# Side-chain swaps in a minibinder against a bacterial MBL fold metallo-hydrolase

The target, a bacterial MBL fold metallo-hydrolase: MQGYPNSGSPDAKRPEDRLPEDVTYLRTKISNVVMIGLPDKSGWVLVDAGMPGSAAKILKAARDYFGLEKPSAILLTHGHFDHVGSLQDLLELLPDVPVYAHELELPFLTGRADYPPGDPTVGGGLMAASAPLYPNKGIDLGRRILALPADGSVPFLPQWRWLHTPGHSEGHISLFRSADGTLVAGDAFITVKQESALAVLTQRREIHGPPTYFTPNWEAARTSVARLAALRPTSAVTGHGEPMAGTELTQGLERLSHDFDKVAVPASGRYVDSAHIDPTQ

The starting design, a minibinder of 68 residues: VDEELREFIAILMDFAEYYGGTEIEYDEEEDTIEIRIYKDGYVYRFIVDKEFNLLDFKIYPEGEEDEQ

The two are predicted to dock like this:
Amino acid sequence: MQGYPNSGSPDAKRPEDRLPEDVTYLRTKISNVVMIGLPDKSGWVLVDAGMPGSAAKILKAARDYFGLEKPSAILLTHGHFDHVGSLQDLLELLPDVPVYAHELELPFLTGRADYPPGDPTVGGGLMAASAPLYPNKGIDLGRRILALPADGSVPFLPQWRWLHTPGHSEGHISLFRSADGTLVAGDAFITVKQESALAVLTQRREIHGPPTYFTPNWEAARTSVARLAALRPTSAVTGHGEPMAGTELTQGLERLSHDFDKVAVPASGRYVDSAHIDPTQ
Amino acid sequence: VDEELREFIAILMDFAEYYGGTEIEYDEEEDTIEIRIYKDGYVYRFIVDKEFNLLDFKIYPEGEEDEQ
């Protein structure tokens, strides 16, 4: 059912990969934001803030889809530049909206730390080769950033739980709603080969490990993917690529988890040593 | 000239509010595209084919553009 008319809603979803009615995504060039809520003015939550320069696009989509521009909260899966790029612009326009992230992500969001730099040597394509051009500096949100509740609850989303899914970043989180099996993965795994510029520009679908050039801890990433696969989600939206559902998702995640070191971890790179298992150890 | 190339460059320029410039050259003989991005005194040079497969990548200081 591709090609639905655009009536001012977020980008059209592929029919075979439908998310629940209250979960929508918006592509901001190379990354996704997720918007959770019904188009009935009862409220909605923004997950991530996308690429720089996307604030107006996000707010227009909110007005068109929800009839309500202001979210109840902004949740961050992690603070890489392509997921918080419009955050400071959004916060200037939304002065009373709380922002939440995992406590382990806070150093990168409060000016105390920078992310490890991108690794252009991991292979896979032009996006990976361009990694030295990507910002790895943290941002400073001051008092605007709050830690997620330690009990796994998600503010304003009582049916959802956050899961600590580290590897891609130290405080990376995913969101899961067990009632219908809906997963917001962030970058714990993605649905496009992010290393390849052509794949990104065409949104070529594949279950894929976290973007390799910005993943510093492959052992944690492996464990996180295994945990998400064990949930057997019925549908997923990720930080990069189109949503997936059903058997394609379930079998793709099982294969990714089972073969993680072979298919997700690059053969070499500055961060790869933590992922190799030496038989003599 | 290629719309995919323009879109890729636009994505890169979204990060680089302070990039020093971008040069794009088409090599008709090799049927390749050379992209040079200038940042912080360095040149990031990419050579790609028309399908955006990476054929070569180098980083070198600006002013040392002799390609041996």

The target's site combines helices and loops. The helices supply a mostly nonpolar surface, with Leu126, Met127, Ala129, Ser130, Pro132 and Leu133 in one stretch and Ala197, Leu198, Leu201 and Thr202 in another. The loops add Ile30, Met51, Pro52, Phe81, Pro120, Tyr134 and Pro135, along with polar residues such as Lys29, Thr121 and Asn136.

Every structure and every effect on binding described here comes from computation, not from an experiment. Each mutant is made from and compared with the working design, meaning the best design up to that point.

## 1. Leu12Ile and Lys39Glu

Say we engineer Leu12Ile and Lys39Glu into the binder. Gain, loss, or no real change in binding?

Prediction: Loss. The first swap moves a side-chain branch closer to the backbone of the binder's helix 1, and the second reverses a charge on strand 2. Neither the starting design nor this mutant can be placed reliably on the target, so contacts cannot explain the loss or assign it to one swap. Both are dropped.

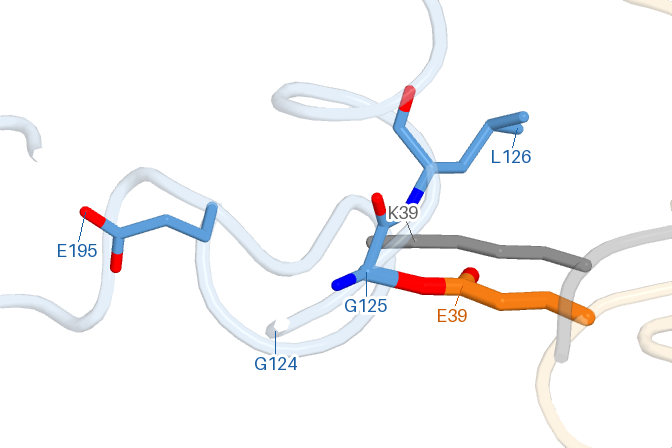
Lys39Glu near target Gly124, Gly125, Leu126 and Glu195, with the old side chain overlaid in gray, the new one in orange and the target's residues in blue. The close-ups each come from a single predicted structure, whose polar contacts are dashed; the description keeps to bonds found in a majority of the models.

## 2. Phe15Trp

Does Phe15Trp reduce the binder's affinity for the target?

Prediction: Yes, modelled affinity seems to decrease. The swap enlarges an aromatic side chain on helix 1, and the binder's position remains uncertain. Excess bulk is a possible cause, though there are no dependable contacts to confirm it. The working design is unchanged.

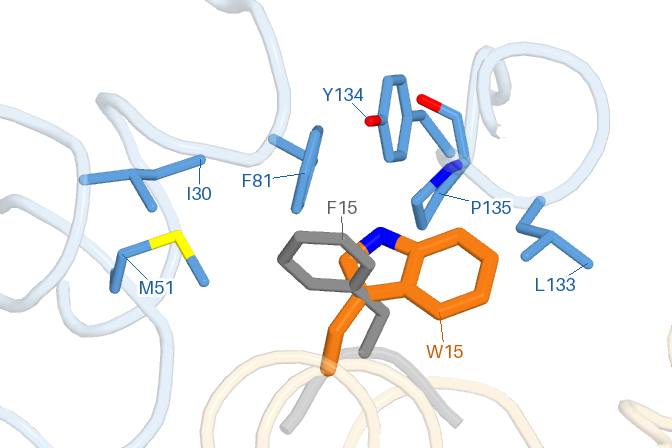
Phe15Trp with target Ile30, Met51, Phe81, Leu133, Tyr134 and Pro135.

## 3. Glu7Asp and Phe8Asn

What verdict describes the binding consequence of Glu7Asp with Phe8Asn?

Prediction: Decline. On helix 1, an acidic side chain gets shorter and its neighbor trades a nonpolar ring for a small amide. Losing hydrophobic surface could matter, but the swaps come together and neither design has a well-defined binding mode. The starting design stays.

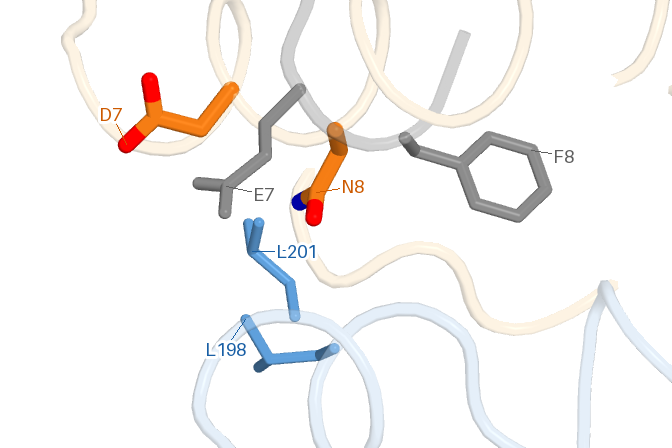
Glu7Asp and Phe8Asn, with the two binders overlaid near target Leu198 and Leu201.

## 4. Phe15Ile and Val48Ile

What are Phe15Ile and Val48Ile together likely to do to binding?

Prediction: Likely enhance it. The binder now takes up a definite position. Its Ile15, on helix 1, nestles against target Met51, Phe81 and Tyr134, while its Ile48, on strand 3, rests on target Leu126. A compact aliphatic group may fit the first patch better than a ring, and the extra carbon at 48 may help reach the second, but neither swap can take the credit alone. Both enter the working design.

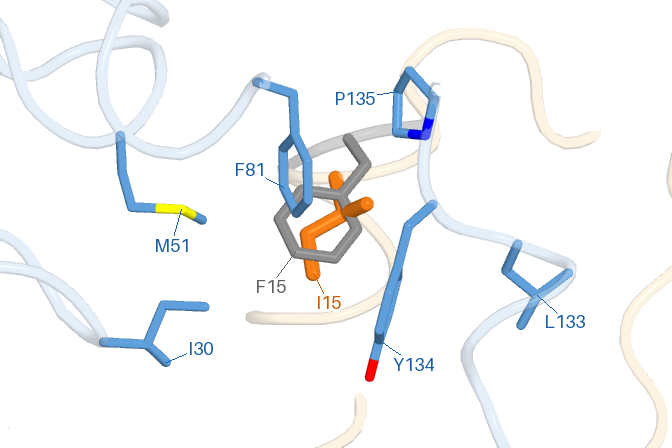
Phe15Ile among target Ile30, Met51, Phe81, Leu133, Tyr134 and Pro135.

## 5. Phe8Asn

Say we introduce Phe8Asn by itself. Gain, loss, or no real change in binding?

Prediction: A large loss. In the working design, Phe8 reaches from helix 1 to target Leu126, Met127 and Ala197, bridging the site's helical stretches. With asparagine there, the binder has no clear placement. A small polar amide is probably a poor substitute for a ring on so greasy a surface. Phe8 is kept.

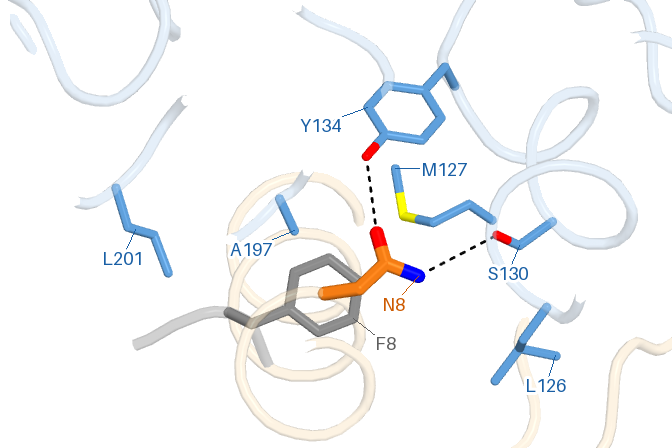
Phe8Asn with target Leu126, Met127, Ser130, Tyr134, Ala197 and Leu201.

## 6. Ile15Leu

Does Ile15Leu reduce the binder's affinity for the target?

Prediction: Yes, computed affinity seems to fall. Leucine matches isoleucine in size and is similarly nonpolar, but it branches one carbon farther out. Whereas Ile15 fits against target Met51, Phe81 and Tyr134, the mutant cannot be positioned with confidence. This suggests that the patch is sensitive to shape as well as hydrophobicity. Ile15 stays.

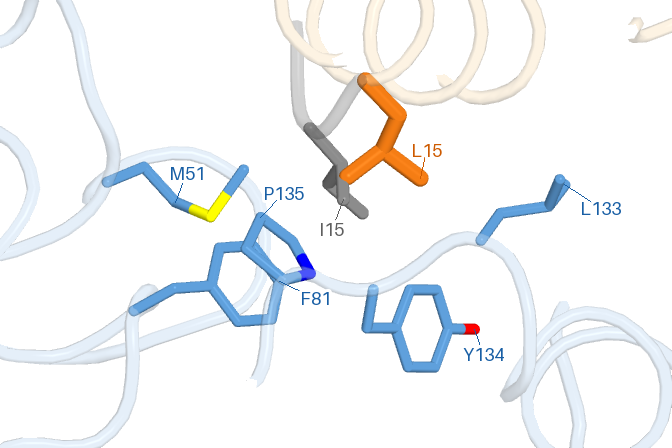
Ile15Leu beside target Met51, Phe81, Leu133, Tyr134 and Pro135.

## 7. Ile37Val

What is the binding consequence of Ile37Val?

Prediction: None. Ile37, on the binder's strand 2, leans on target Leu133, and valine does the same with one carbon fewer. That carbon appears to add little in the present arrangement. With the two designs about level, the working design keeps isoleucine.

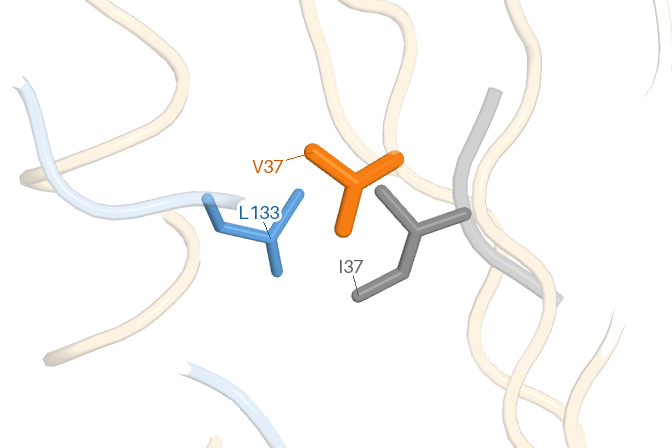
Ile37Val next to target Leu133.

## 8. Ile11Arg

What's Ile11Arg likely to do to binding?

Prediction: Likely diminish it greatly. Ile11 on helix 1 makes a nonpolar contact with target Ile30, and the arginine mutant has no reliable fit. A long, charged side chain would probably be costly to bury there, and the positive charge of target Lys29 may add repulsion. The swap is discarded.

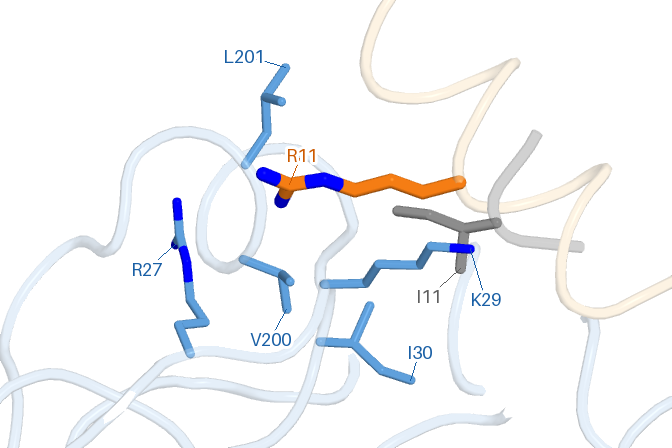
Ile11Arg with target Arg27, Lys29, Ile30, Val200 and Leu201.

## 9. Glu7Ile

Say we build Glu7Ile into the binder. Gain, loss, or no real change in binding?

Prediction: A large loss. Glu7 on helix 1 lies against target Leu201, so a hydrophobic replacement might look attractive, yet isoleucine leaves the binding mode unresolved. The contact alone does not explain this. Glutamate may suit the spot because it can lay its methylene groups on the leucine while keeping its charge in water. Glu7 remains.

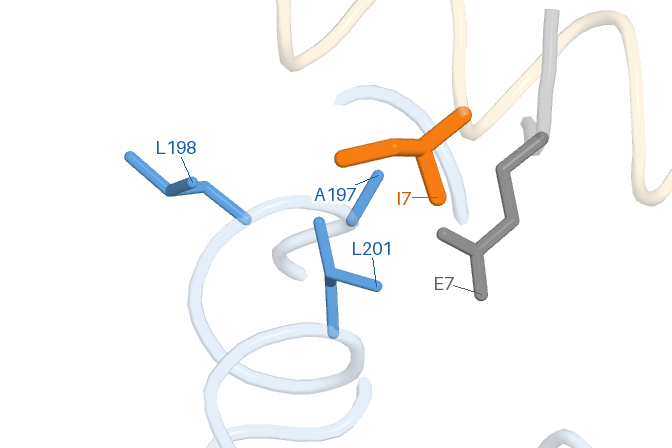
Glu7Ile near target Ala197, Leu198 and Leu201.

## 10. Glu7Tyr and Ile15Tyr

Do Glu7Tyr and Ile15Tyr together reduce the binder's affinity for the target?

Prediction: Yes, modelled affinity seems to drop sharply. Bulky phenol groups replace the helix 1 side chains that meet target Leu201 and the Met51, Phe81 and Tyr134 patch, and the binder's placement becomes uncertain. Crowding at 15 would agree with the earlier aromatic residues there, but either swap could be responsible. Neither is kept.

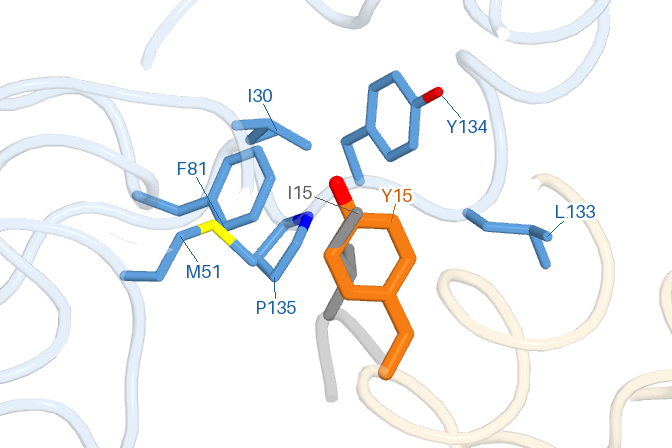
Ile15Tyr among target Ile30, Met51, Phe81, Leu133, Tyr134 and Pro135.

## 11. Glu7Asp and Ile48Met

What word sums up the binding consequence of Glu7Asp with Ile48Met?

Prediction: Decline, and a steep one. The working design touches target Leu201 through Glu7 and target Leu126 through Ile48, while the mutant yields no trustworthy complex. Aspartate has less reach than glutamate and favors helices less, and methionine is more flexible than isoleucine. Either could hurt, and their effects cannot be separated. Both are dropped.

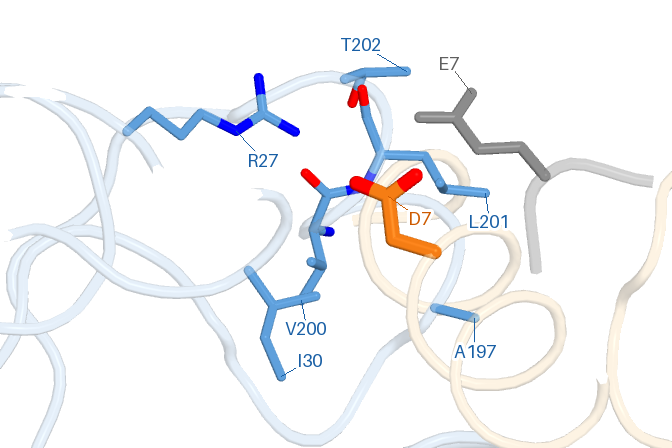
Glu7Asp in an overlay with target Arg27, Ile30, Ala197, Val200, Leu201 and Thr202.

## 12. Ile15Gln

What's Ile15Gln likely to do to binding?

Prediction: Likely diminish it. A polar amide replaces the hydrocarbon that sits against target Met51, Phe81 and Tyr134, and the binder no longer settles in a clear orientation. That patch probably offers too little hydrogen bonding to repay glutamine for shedding its water. Ile15 is retained.

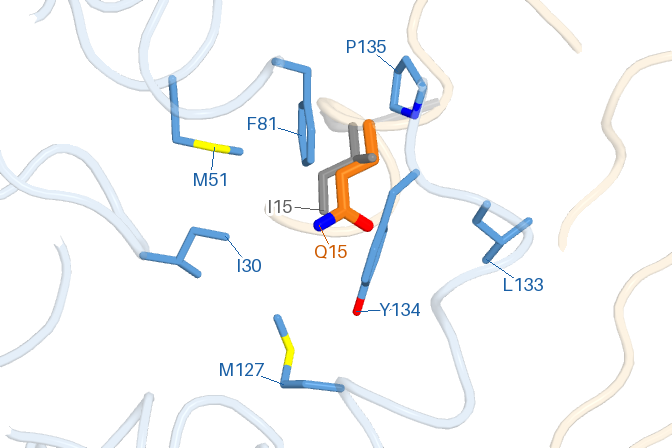
Ile15Gln with target Ile30, Met51, Phe81, Met127, Leu133, Tyr134 and Pro135.

## 13. Glu17Gln

Say we engineer Glu17Gln into the binder. Gain, loss, or no real change in binding?

Prediction: Gain. Glu17 on helix 1 only grazes target Pro52, whereas glutamine rests against it. A neutral amide plausibly approaches the nonpolar proline ring more easily than a carboxylate does. Binder Phe57, on strand 4, also picks up a contact with target Pro120, so some of the benefit may be indirect. Gln17 joins the working design.

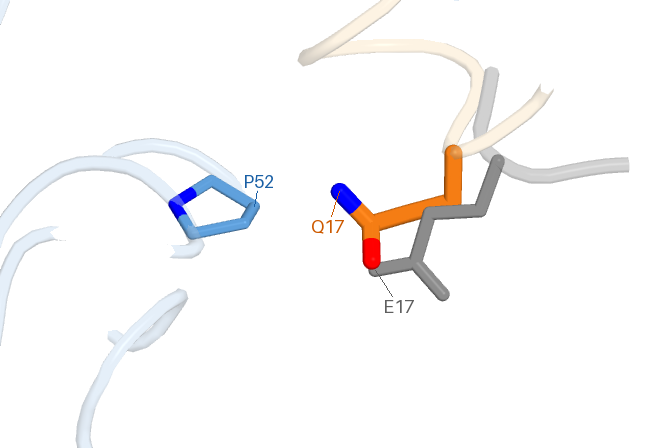
Glu17Gln beside target Pro52.

## 14. Tyr44Ser

Does Tyr44Ser reduce the binder's affinity for the target?

Prediction: No, computed affinity seems to increase. Tyr44 on strand 3 covers target Pro132 and Leu133, while serine reaches only Pro132. Elsewhere, binder Ile15 now meets target Leu133, and binder Tyr18 and Tyr19 close onto target Pro52. In exchange, binder Leu12, Leu54 and Ile59 lose touch with target Ser130, Ala129 and Pro132, respectively. Removing the large ring may let helix 1 seat more snugly. Ser44 is carried forward.

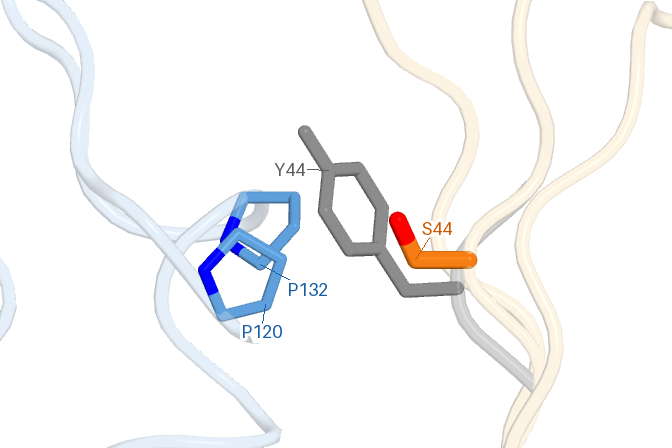
Tyr44Ser, with the two binders overlaid near target Pro120 and Pro132.

## 15. Phe52Tyr

What is the binding consequence of Phe52Tyr?

Prediction: Decline, by a wide margin. From a binder loop, Phe52 contacts target Leu126, Ala197, Leu198 and Leu201. Tyrosine holds on to Leu126 and Leu198 but loses Ala197 and Leu201. Its added hydroxyl probably finds neither room nor a polar partner in this hydrophobic cluster, displacing the ring. Phe52 stays.

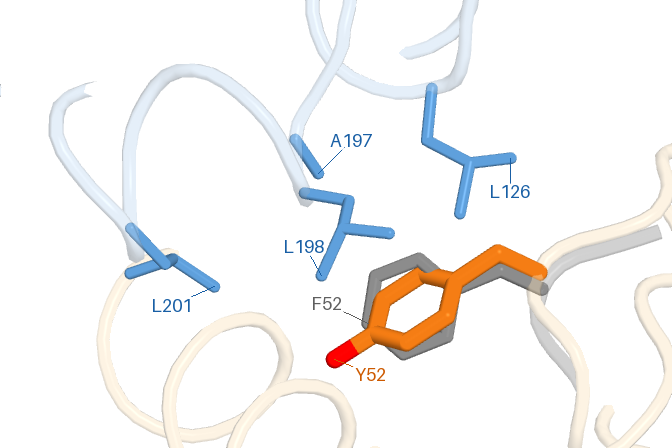
Phe52Tyr among target Leu126, Ala197, Leu198 and Leu201.

## 16. Ile37Val

What's Ile37Val likely to do to binding in the current working design?

Prediction: Likely diminish it greatly. Ile37 on strand 2 now touches target Ser130 and Pro132 as well as Leu133, and valine fails to reach Ser130. Binder Phe46 also loses target Leu126 and Ala129, although binder Thr22 gains Leu133. The same swap makes little difference in mutant 7, before Glu17Gln and Tyr44Ser, so the extra carbon seems to matter once this position is more fully engaged. Ile37 is kept.

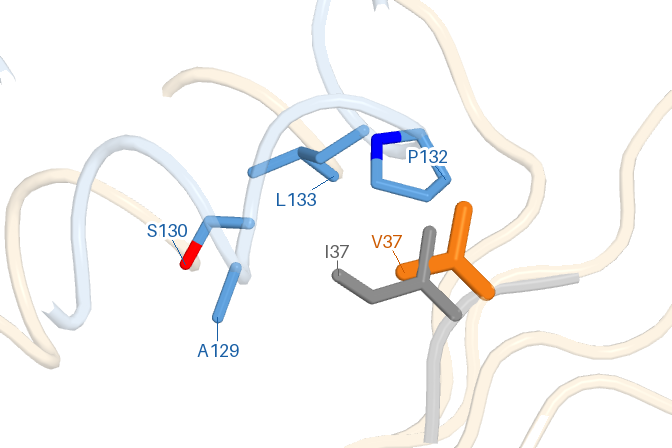
Ile37Val with target Ala129, Ser130, Pro132 and Leu133.

## The final design and what the target wants

The best design overall carries Phe15Ile, Glu17Gln, Tyr44Ser and Val48Ile. It has a confidently modelled interface and is predicted to bind far better than the start.

Its sequence: VDEELREFIAILMDIAQYYGGTEIEYDEEEDTIEIRIYKDGYVSRFIIDKEFNLLDFKIYPEGEEDEQ

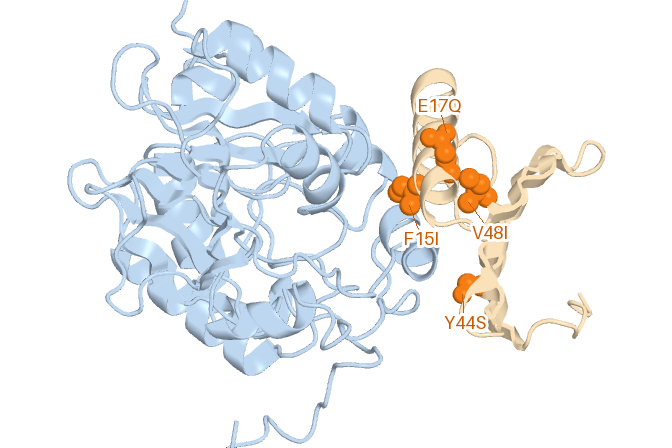
The whole final complex, with the target in pale blue, the binder in pale orange and the side chains that differ from the start as orange spheres.

The predictions favor a closely fitted hydrophobic face. Phenylalanines at binder positions 8 and 52 bridge target Leu126 and the helix bearing Ala197. Isoleucine suits position 11 against target Ile30, position 15 against Met51, Phe81, Leu133 and Tyr134, and position 37 against Ser130, Pro132 and Leu133. Binder Phe46 and Ile48 add cover over target Leu126, though neither is tested alone.

Around that face, the predictions favor glutamate at binder position 7, a small serine at 44 and neutral glutamine at 17, although in the final complex it is Tyr18 and Tyr19 that lie against target Pro52. Binder Asp14 forms a salt bridge with target Lys29, and binder Lys39 hydrogen-bonds to target Asn136 and the backbone of Tyr134, but no mutant isolates what these polar contacts are worth.

The changes to avoid, according to the predictions, are polar or charged groups at binder positions 8, 11 and 15, leucine or an aromatic ring at 15, isoleucine at 7, a hydroxyl on the ring at 52, and a shorter side chain at 37 once it reaches target Ser130.